# Substitutions in an antibody Fv against a macro domain-containing protein

The surface this antibody covered on its target, a macro domain-containing protein, centred on a strand rich in aromatic residues. Nearby helices presented exposed leucines to the light chain and charged side chains to the heavy chain.

Target sequence: MIEERIKGDVFPYLMKKDNNFDAFVHGCNCFCTMGKGIAPLVKKHFYAAYEADLLTEKGDRSKLGDYTWAWFNEYKLEIINAYTQYDYRKAYGDTDINVSYHAIREVFRKLNKDYRGCRFAIPKIGAGLAGGDWELIEKIINEETPHLHITLFYLED

Starting Fv: VH: QVQLVQSGAEVKKPGASVKVSCKGSGYTFTSYIMHWVRQAPGQRLEWIGEIYPKNGSTRYNQKFKGRVTLTVDISASTAYMELSSLRSEDTAVYYCARQHNLQYVIDIWGQGTLVTVSS VL: DVVMTQSPLSLPVTPGEPASISCRSSQSLVSEYGVKLLNWYLQKPGQSPQLLIYGGSNQASGVPDRFSGSGSGTDFTLKISRVEAEDVGVYYCMQFLQKPYTFGQGTKVEIK

Co-folded model of the target and the binder:
């Protein structure tokens, strides 16, 4: 569950040898594009995570609710690409929301089992540019992650 | 903890069959492809095939064509490898090993199962 | 089938000294996006293989910093910067480009 909240840029907290985290999770689309939001910084600082995403099939909807990963031995840190939205583009005017709440629930359920007991850092996954309701997303994450120790990093109240 | 625990050693006669089990624990069994790999005495590792538990999809090394069958029991989180028409050259340690379905990495291996084929 | 060739096949070492193992493939192991489909394993005496390096150069979780991978195309190298007694065993490279997946012959590292 989310046990701690820190206002600030997450990358300085991740990029040191004695950080307090086992993993960092960020939201990804299914088209292997890391062009907006936090994703360009993941690509810049954690390039092997971008490579893991590139090896998946572009546009594969079955990635929703699943993840890829890359290990960074320098920081003892796993970077997790969580497939929480299908497309990076806005489709039609009937919705401004690219995030899938079902995919968020499914991926965090898997992470709760696969990374039991681990300390996670996350941004506001699915909020902002993805258009999701953070209050709902946080509720879903907390419901699905009783075995994870999650710290939320955010820039604005 | 993530573990792959295999069934015990087996001694078989030529022409018989063997079925090796591999039980996975501590992870989402249906998200990982299960590979089977063998190592004959003094020889390199040799890939036998793979099964994806989510949909039962299989791929086999053609060297074993018609002699190997891979199956899973999802409710038991267990994969099986059956090798038929055994020959003395099938004497080897047989390993199961997992791969996340979206990654090109085999990361965790079972302890191995010695299969001895002798007259 | 992709043929994997390791050298040397036997590598006696003195503890504290560096070691280097070469792996060559019969065809390029680099994907169209530049990602390398080459992994390294260590099989310690009496144990199953354990992952050391994936994607040509990425260390697996729990692997000491003294292990590093490099190379591209058809030529790849595993280096141990300072060999320790616990590093003895057989090292294998494995290609993940195409089925059947294939391994090198192995390199036996042992203490002089």
């Amino acid at each position: 569950m989310i046990e701690e909240r820190i206002k600030g840029d997450v990358f300085p907290y991740l990029m040191k040898k004695d950080n307090n985290f086992d993993a960092f999770v960020h939201g990804c689309n299914c088209f292997c594009t890391m062009g907006k939001g936090i994703a360009p910084l993941v690509k810049k600082h954690f390039y092997a995570a971008y490579e893991a995403d590139l090896l998946t099939e572009k546009g594969d909807r079955s990635k929703l609710g699943d993840y890829t990963w890359a290990w960074f031995n320098e920081y003892k840190l796993e970077i997790i690409n969580a497939y929480t939205q299908y497309d990076y583009r806005k489709a039609y005017g009937d919705t401004d929301i690219n995030v899938s709440y079902h995919a968020i629930r499914e991926v965090f359920r898997k992470l709760n089992k696969d990374y039991r007991g681990c300390r996670f850092a996350i941004p506001k996954i699915g909020a902002g540019l993805a258009g999701g309701d953070w209050e709902l997303i946080e509720k879903i994450i907390n419901e699905e992650t009783p075995h994870l120790h999650i710290t939320l990093f955010y820039l604005e109240d | 903890q993530v573990q792959l625990v295999q069934s015990g050693a087996e001694v078989k006669k030529p022409g018989a069959s063997v079925k090796v089990s591999c039980k996975g624990s501590g992870y989402t069994f249906t998200s990982y492809i299960m590979h089977w790999v063998r190592q004959a005495p003094g020889q390199r590792l040799e890939w036998i095939g793979e099964i994806y538990p989510k949909n039962g999809s299989t791929r086999y090394n053609q060297k074993f064509k018609g002699r190997v069958t891979l199956t899973v029991d999802i409710s038991a989180s267990t994969a099986y490898m059956e090798l038929s028409s055994l020959r003395s050259e099938d004497t080897a340690v047989y390993y199961c090993a997992r791969q996340h379905n979206l990654q090109y990495v085999i990361d965790i291996w079972g302890q191995g199962t010695l299969v001895t084929v002798s007259s | 089938d992709v043929v994997m060739t390791q050298s040397p096949l036997s590598l006696p070492v003195t503890p504290g000294e560096p070691a280097s193992i070469s792996c060559r493939s019969s065809q390029s192991l680099v994907s169209e996006y530049g990602v390398k489909l080459l992994n390294w394993y260590l099989q310690k005496p009496g144990q199953s293989p354990q992952l050391l390096i994936y994607g040509g150069s990425n260390q697996a979780s729990g692997v000491p910093d003294r292990f590093s991978g490099s190379g591209s195309g058809t030529d790849f190298t595993l280096k141990i910067s300072r060999v320790e007694a616990e590093d003895v065993g057989v090292y294998y490279c494995m290609q993940f480009l195409q089925k059947p997946y294939t391994f090198g012959q192995g390199t036996k590292v042992e203490i002089k």

All structures and outcomes here were predicted by a model, and none was measured experimentally. Residues marked heavy or light belong to the antibody, numbered sequentially along each chain. Each round modified the incumbent, the best design so far.

## Round 1: light Asn58→Leu and Gln59→Tyr

Light Asn58 grazed target Ala48, while light Gln59 lay against target Asn73 and hydrogen-bonded to it. Carrying both substitutions, the antibody was predicted to bind far more weakly than the starting design, which stayed.

The variant could not be placed reliably on the target. Losing the pairing of two amides may have contributed, but no new contacts could be read.

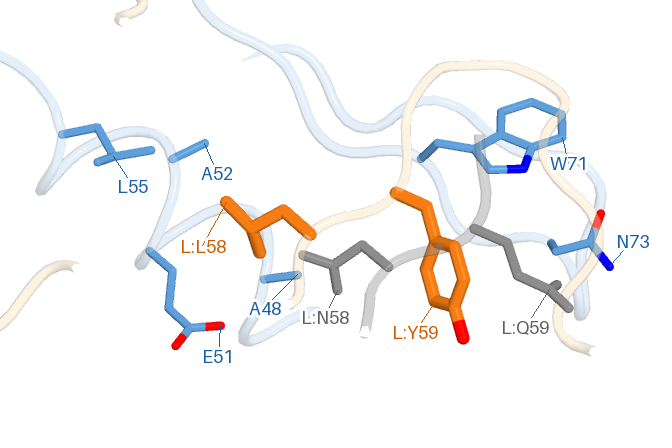
Light Asn58→Leu and Gln59→Tyr near target Ala48 and Asn73, with old side chains gray, new ones orange and target residues blue. Throughout, dashed lines are the polar contacts of just the one model drawn; the text follows the consensus of the predictions, so the two can differ.

## Round 2: light Tyr54→His and Ser61→Asn

Light Tyr54, a framework residue, rested on target Trp69 and hydrogen-bonded to the backbone of target Trp71, a residue light Ser61 also touched. The substitutions weakened predicted binding and were dropped.

Light Asn61 still met the tryptophan, but light His54 made no lasting contact. The smaller ring probably lacked tyrosine's reach.

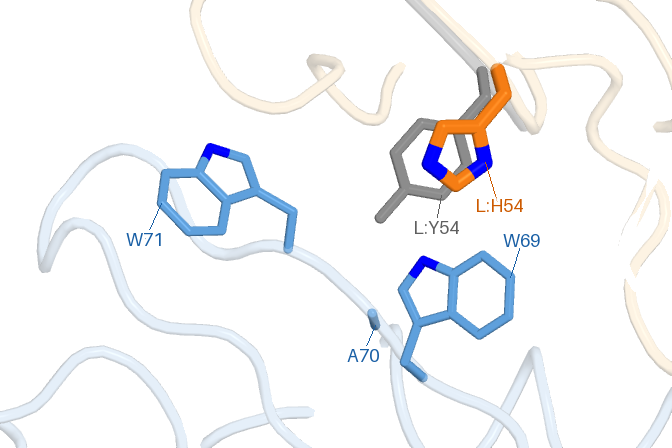
Light Tyr54→His beside target Trp69, Ala70 and Trp71.

## Round 3: heavy Ser31→Glu and His100→Trp

Heavy Ser31 brushed target Lys110. In CDR-H3, heavy His100 leaned on target Tyr67 and hydrogen-bonded to its backbone and to target Asp66. The variant's estimated affinity fell far below the incumbent's, and it was discarded.

Heavy Glu31 formed a salt bridge with target Lys110 but approached the negative Asp66. Heavy Trp100 touched target Tyr67 and Trp69 without histidine's hydrogen bonds. Repulsion and lost bonds plausibly outweighed the gains.

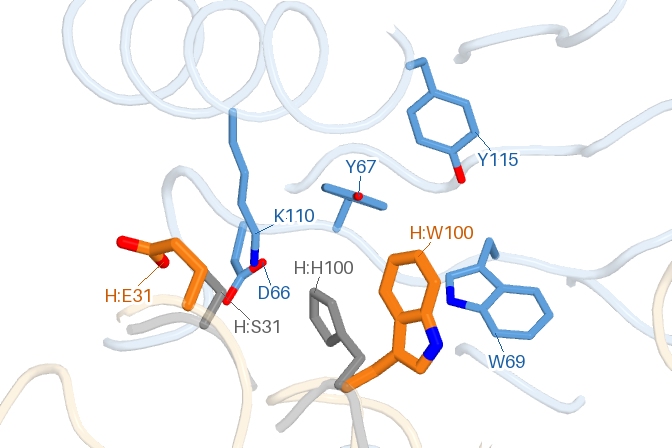
Heavy Ser31→Glu and His100→Trp near target Asp66, Tyr67, Trp69 and Lys110.

## Round 4: heavy Val105→Trp and light Asn58→Tyr

Heavy Val105 sat against target Trp69, and light Asn58 skimmed target Ala48. These substitutions within the binding region strongly disfavored modelled binding, so the incumbent stood.

Heavy Trp105 kept its partner, and light Tyr58 met target Ala48 and hydrogen-bonded to target Glu51. However, contacts from other antibody residues to target Tyr67, Leu54 and Glu51 disappeared, suggesting that the added bulk disturbed the fit.

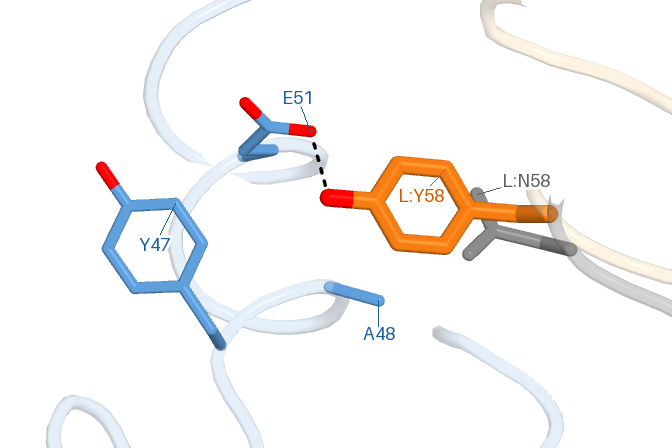
Light Asn58→Tyr beside target Tyr47, Ala48 and Glu51.

## Round 5: heavy Val105→Ile and light Tyr33→Asp

Heavy Val105 contacted target Trp69, while light Tyr33 in CDR-L1 lay across target Leu54 and Lys58. With both replaced, the computed interaction was weaker than the incumbent's, and neither change was kept.

Light Asp33 made a salt bridge to target Lys58 but left the leucine. Heavy Ile105 and light Tyr54 both lost their packing against target Trp69, which may have cost more than an exposed charge pair returned.

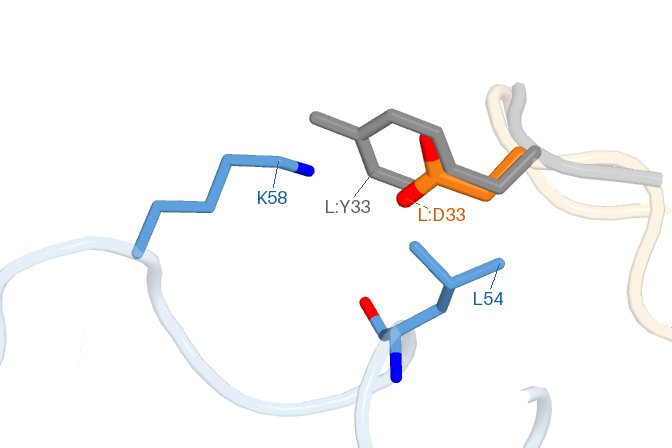
Light Tyr33→Asp beside target Leu54 and Lys58.

## Round 6: heavy Asn101→Lys and light Tyr33→Gln

Heavy Asn101 scarcely reached target Asp66, and light Tyr33 covered target Leu54 and Lys58. The pair improved predicted binding, and this variant became the incumbent.

Heavy Lys101 only grazed target Ser62, while light Gln33 retained the leucine contact. These contacts did not explain the gain, although a positive charge near target Asp66 might have helped.

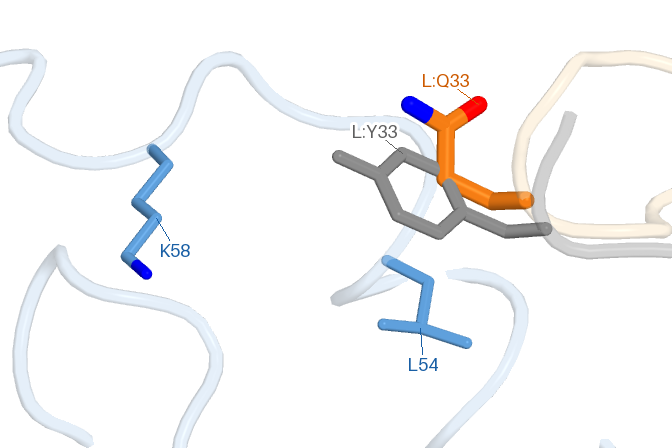
Light Tyr33→Gln beside target Leu54 and Lys58.

## Round 7: light Ser31→Thr and Gln33→Tyr

Light Ser31 brushed target Leu55, and light Gln33 rested on target Leu54. The variant's affinity was estimated to be lower than that of the incumbent, which remained.

Light Thr31 stayed marginal, and the restored tyrosine only skimmed target Leu54 and Lys58. Glutamine perhaps fitted this edge better, though threonine could have shared the blame.

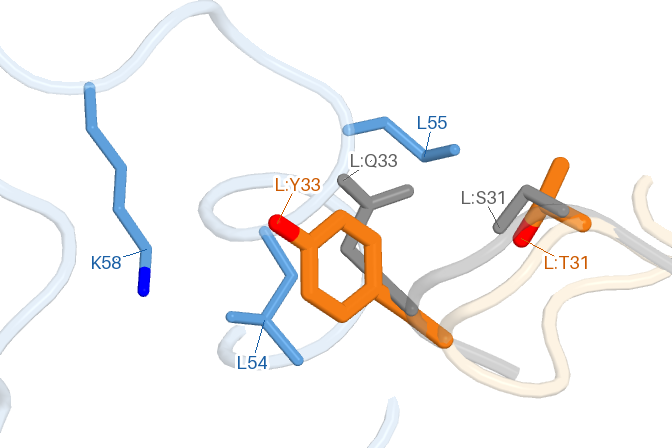
Light Ser31→Thr and Gln33→Tyr near target Leu54, Leu55 and Lys58.

## Round 8: heavy His100→Asn and light Ser61→Val

Heavy His100 engaged target Asp66 and Tyr67, while light Ser61 touched target Trp71. Together these interface substitutions strongly disfavored predicted binding and were rejected.

No dependable model of the complex emerged, leaving the cause uncertain. Asparagine may have been too short to reproduce histidine's hydrogen bonds.

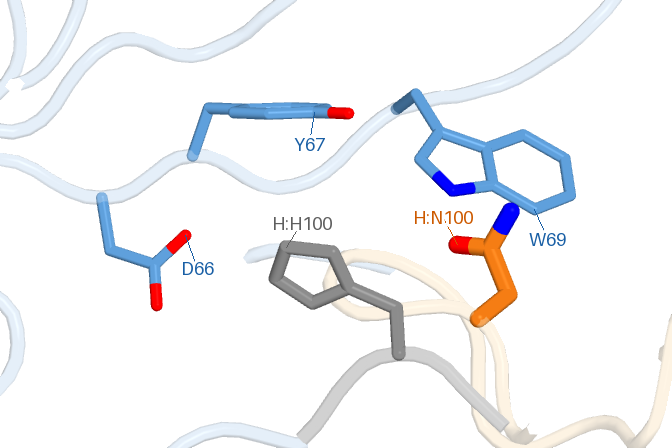
Heavy His100→Asn, laid onto the incumbent's pose, near target Asp66, Tyr67 and Trp69.

## Round 9: heavy Thr28→Tyr and Tyr104→Lys

Heavy Thr28 in CDR-H1 touched target Lys110 and hydrogen-bonded to target Asp114 through both backbone and side chain. Heavy Tyr104 only brushed target Leu55. Carrying both substitutions, the antibody was predicted to bind more strongly than the incumbent, and replaced it.

Heavy Tyr28 kept the backbone bond and spread across target Arg109, Lys110 and Lys113, while heavy Tyr32 gained packing and a hydrogen bond with target Asp114. Heavy Lys104 found no stable partner. Aromatic rings suit long, positively charged side chains, a plausible reason, though neither substitution was tested alone.

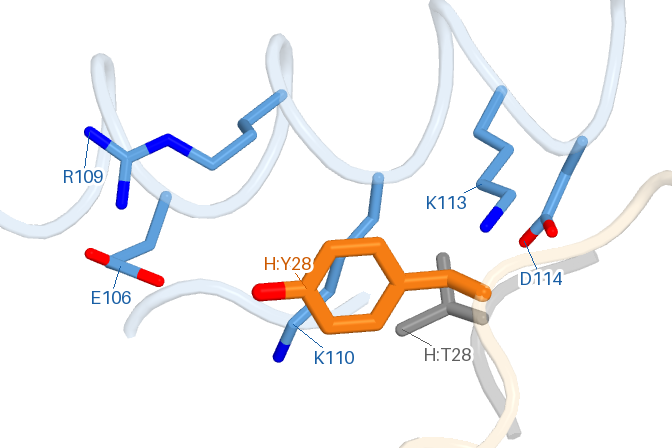
Heavy Thr28→Tyr beside target Arg109, Lys110, Lys113 and Asp114.

## Round 10: heavy Tyr27→Gln and Tyr28→Trp

Heavy Tyr27 grazed target Lys113 and Asp114, while heavy Tyr28 covered the basic patch on that helix. The substitutions greatly weakened computed binding and were dropped.

Heavy Gln27 settled against target Lys113, but heavy Trp28 merely skimmed target Asp114. Heavy Tyr32 lost its hydrogen bonds to target Tyr67 and Asp114, suggesting that the loop had shifted.

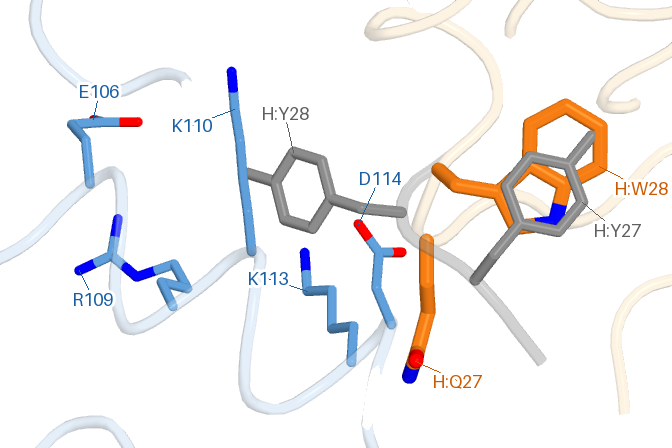
Heavy Tyr27→Gln and Tyr28→Trp near target Arg109, Lys110, Lys113 and Asp114.

## Round 11: heavy Tyr28→Thr and light Gln33→Tyr

These reversions replaced heavy Tyr28 on the basic patch and light Gln33 on target Leu54. The variant's estimated affinity was lower, so the incumbent held.

Heavy Thr28 regained its side-chain bond to target Asp114 but covered only Lys110 of the patch, and heavy Tyr32 let go of that aspartate. Light Tyr33 kept the leucine contact. The losses apparently outweighed a new salt bridge from heavy Lys101 to target Asp66.

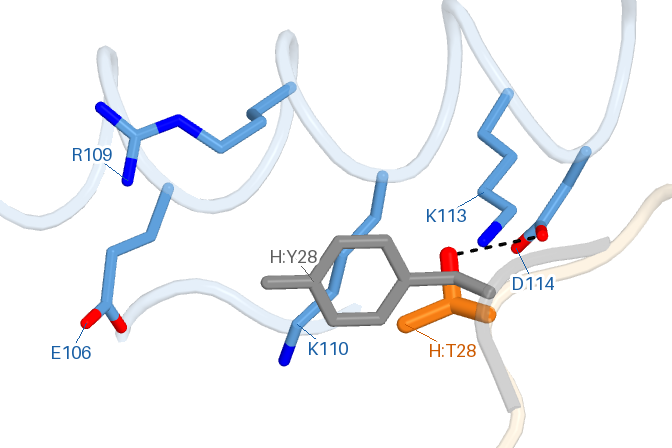
Heavy Tyr28→Thr beside target Arg109, Lys110, Lys113 and Asp114.

## Round 12: heavy Tyr28→Trp and light Gln33→Leu

Heavy Tyr28 lay on target Arg109, Lys110 and Lys113, and light Gln33 on target Leu54. Placing these more hydrophobic residues in the interface disfavored predicted binding, and neither was retained.

Both reproduced their predecessors' contacts, yet heavy Tyr32 again lost target Asp114. The larger ring may have unsettled its neighbor, although leucine could also have mattered.

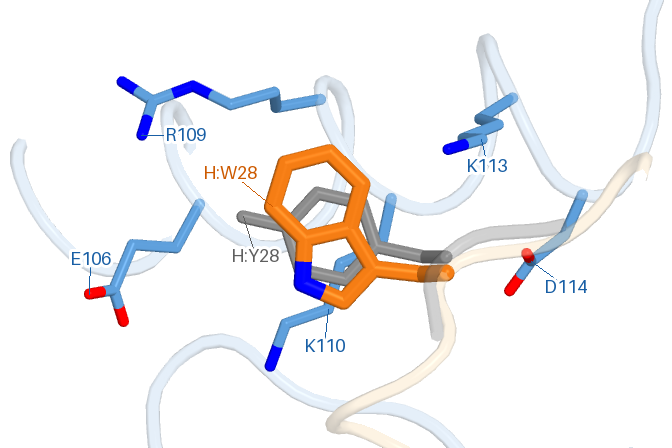
Heavy Tyr28→Trp beside target Arg109, Lys110, Lys113 and Asp114.

## Round 13: heavy Ser31→Trp and light Tyr54→Lys

Heavy Ser31 just reached target Lys110, while light Tyr54 bridged target Trp69 and the Trp71 backbone. With these substitutions, the modelled interaction was far weaker than that of the incumbent, which stayed.

Heavy Trp31 pressed against target Lys110. Light Lys54 hydrogen-bonded to the target Trp69 backbone but lost the ring packing, which a flexible, charged chain probably could not replace.

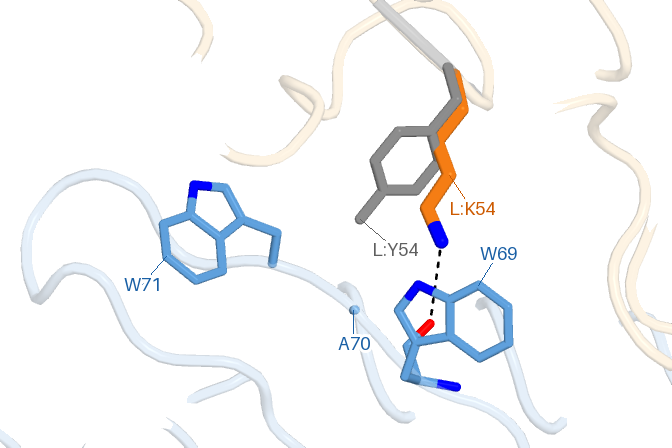
Light Tyr54→Lys beside target Trp69, Ala70 and Trp71.

## Round 14: heavy His100→Lys and Lys101→Arg

Heavy His100 hydrogen-bonded to target Asp66 and the Tyr67 backbone, while heavy Lys101 grazed target Ser62 and Asp66. The substitutions improved predicted binding and were kept.

Both new residues formed salt bridges with target Asp66. Heavy Lys100 preserved the packing against target Tyr67, and heavy Arg101 hydrogen-bonded to the target Ser62 backbone. Complementary charge was the likely reason.

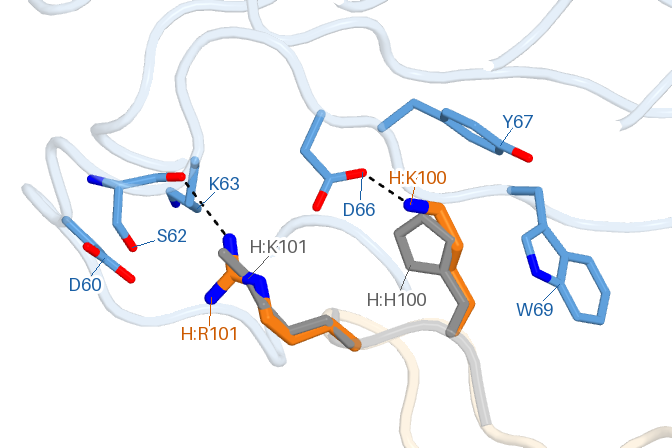
Heavy His100→Lys and Lys101→Arg near target Ser62, Asp66 and Tyr67.

## The resulting design

The best design came from round 14 and was predicted to bind far better than the start. It carried heavy Thr28→Tyr, His100→Lys, Asn101→Arg and Tyr104→Lys, with light Tyr33→Gln.

Final Fv: VH: QVQLVQSGAEVKKPGASVKVSCKGSGYYFTSYIMHWVRQAPGQRLEWIGEIYPKNGSTRYNQKFKGRVTLTVDISASTAYMELSSLRSEDTAVYYCARQKRLQKVIDIWGQGTLVTVSS VL: DVVMTQSPLSLPVTPGEPASISCRSSQSLVSEQGVKLLNWYLQKPGQSPQLLIYGGSNQASGVPDRFSGSGSGTDFTLKISRVEAEDVGVYYCMQFLQKPYTFGQGTKVEIK

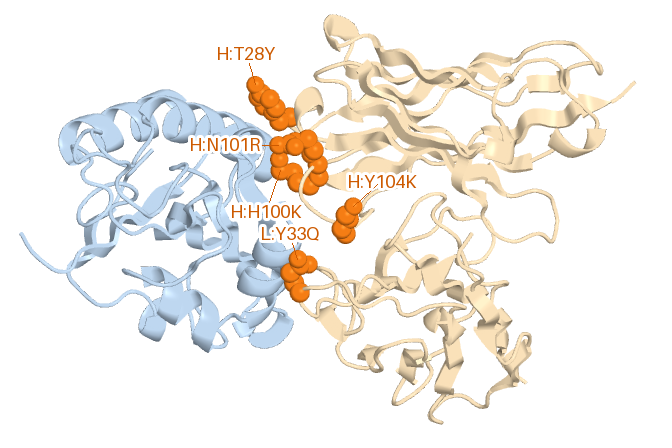
The whole final complex, with the target pale blue, the antibody pale orange and side chains that differ from the start as orange spheres.

## What this target wants from a binder

Substitutions always came in pairs, so preferences at single positions remain inferences. The predictions favored long, positive side chains at heavy 100 and 101, facing target Asp66. They also favored tyrosine at heavy 28 across the basic patch, with heavy Tyr32 bonded to target Asp114, and neutral, polar glutamine at light 33 beside target Leu54.

The favored designs kept heavy Leu102, Gln103 and Val105 and light Tyr54 and Ser61 along the target's aromatic strand. Hydrophobic light Val35 and Leu37 covered target Leu55, while polar light Gln59 and Asp65 bonded to target Asn73.

The predictions argued against negative charge near target Asp66, replacing light Tyr54, and added bulk at light 58 or heavy 31 and 105. Every variant that introduced a tryptophan was predicted to bind more weakly, even when it gained contacts.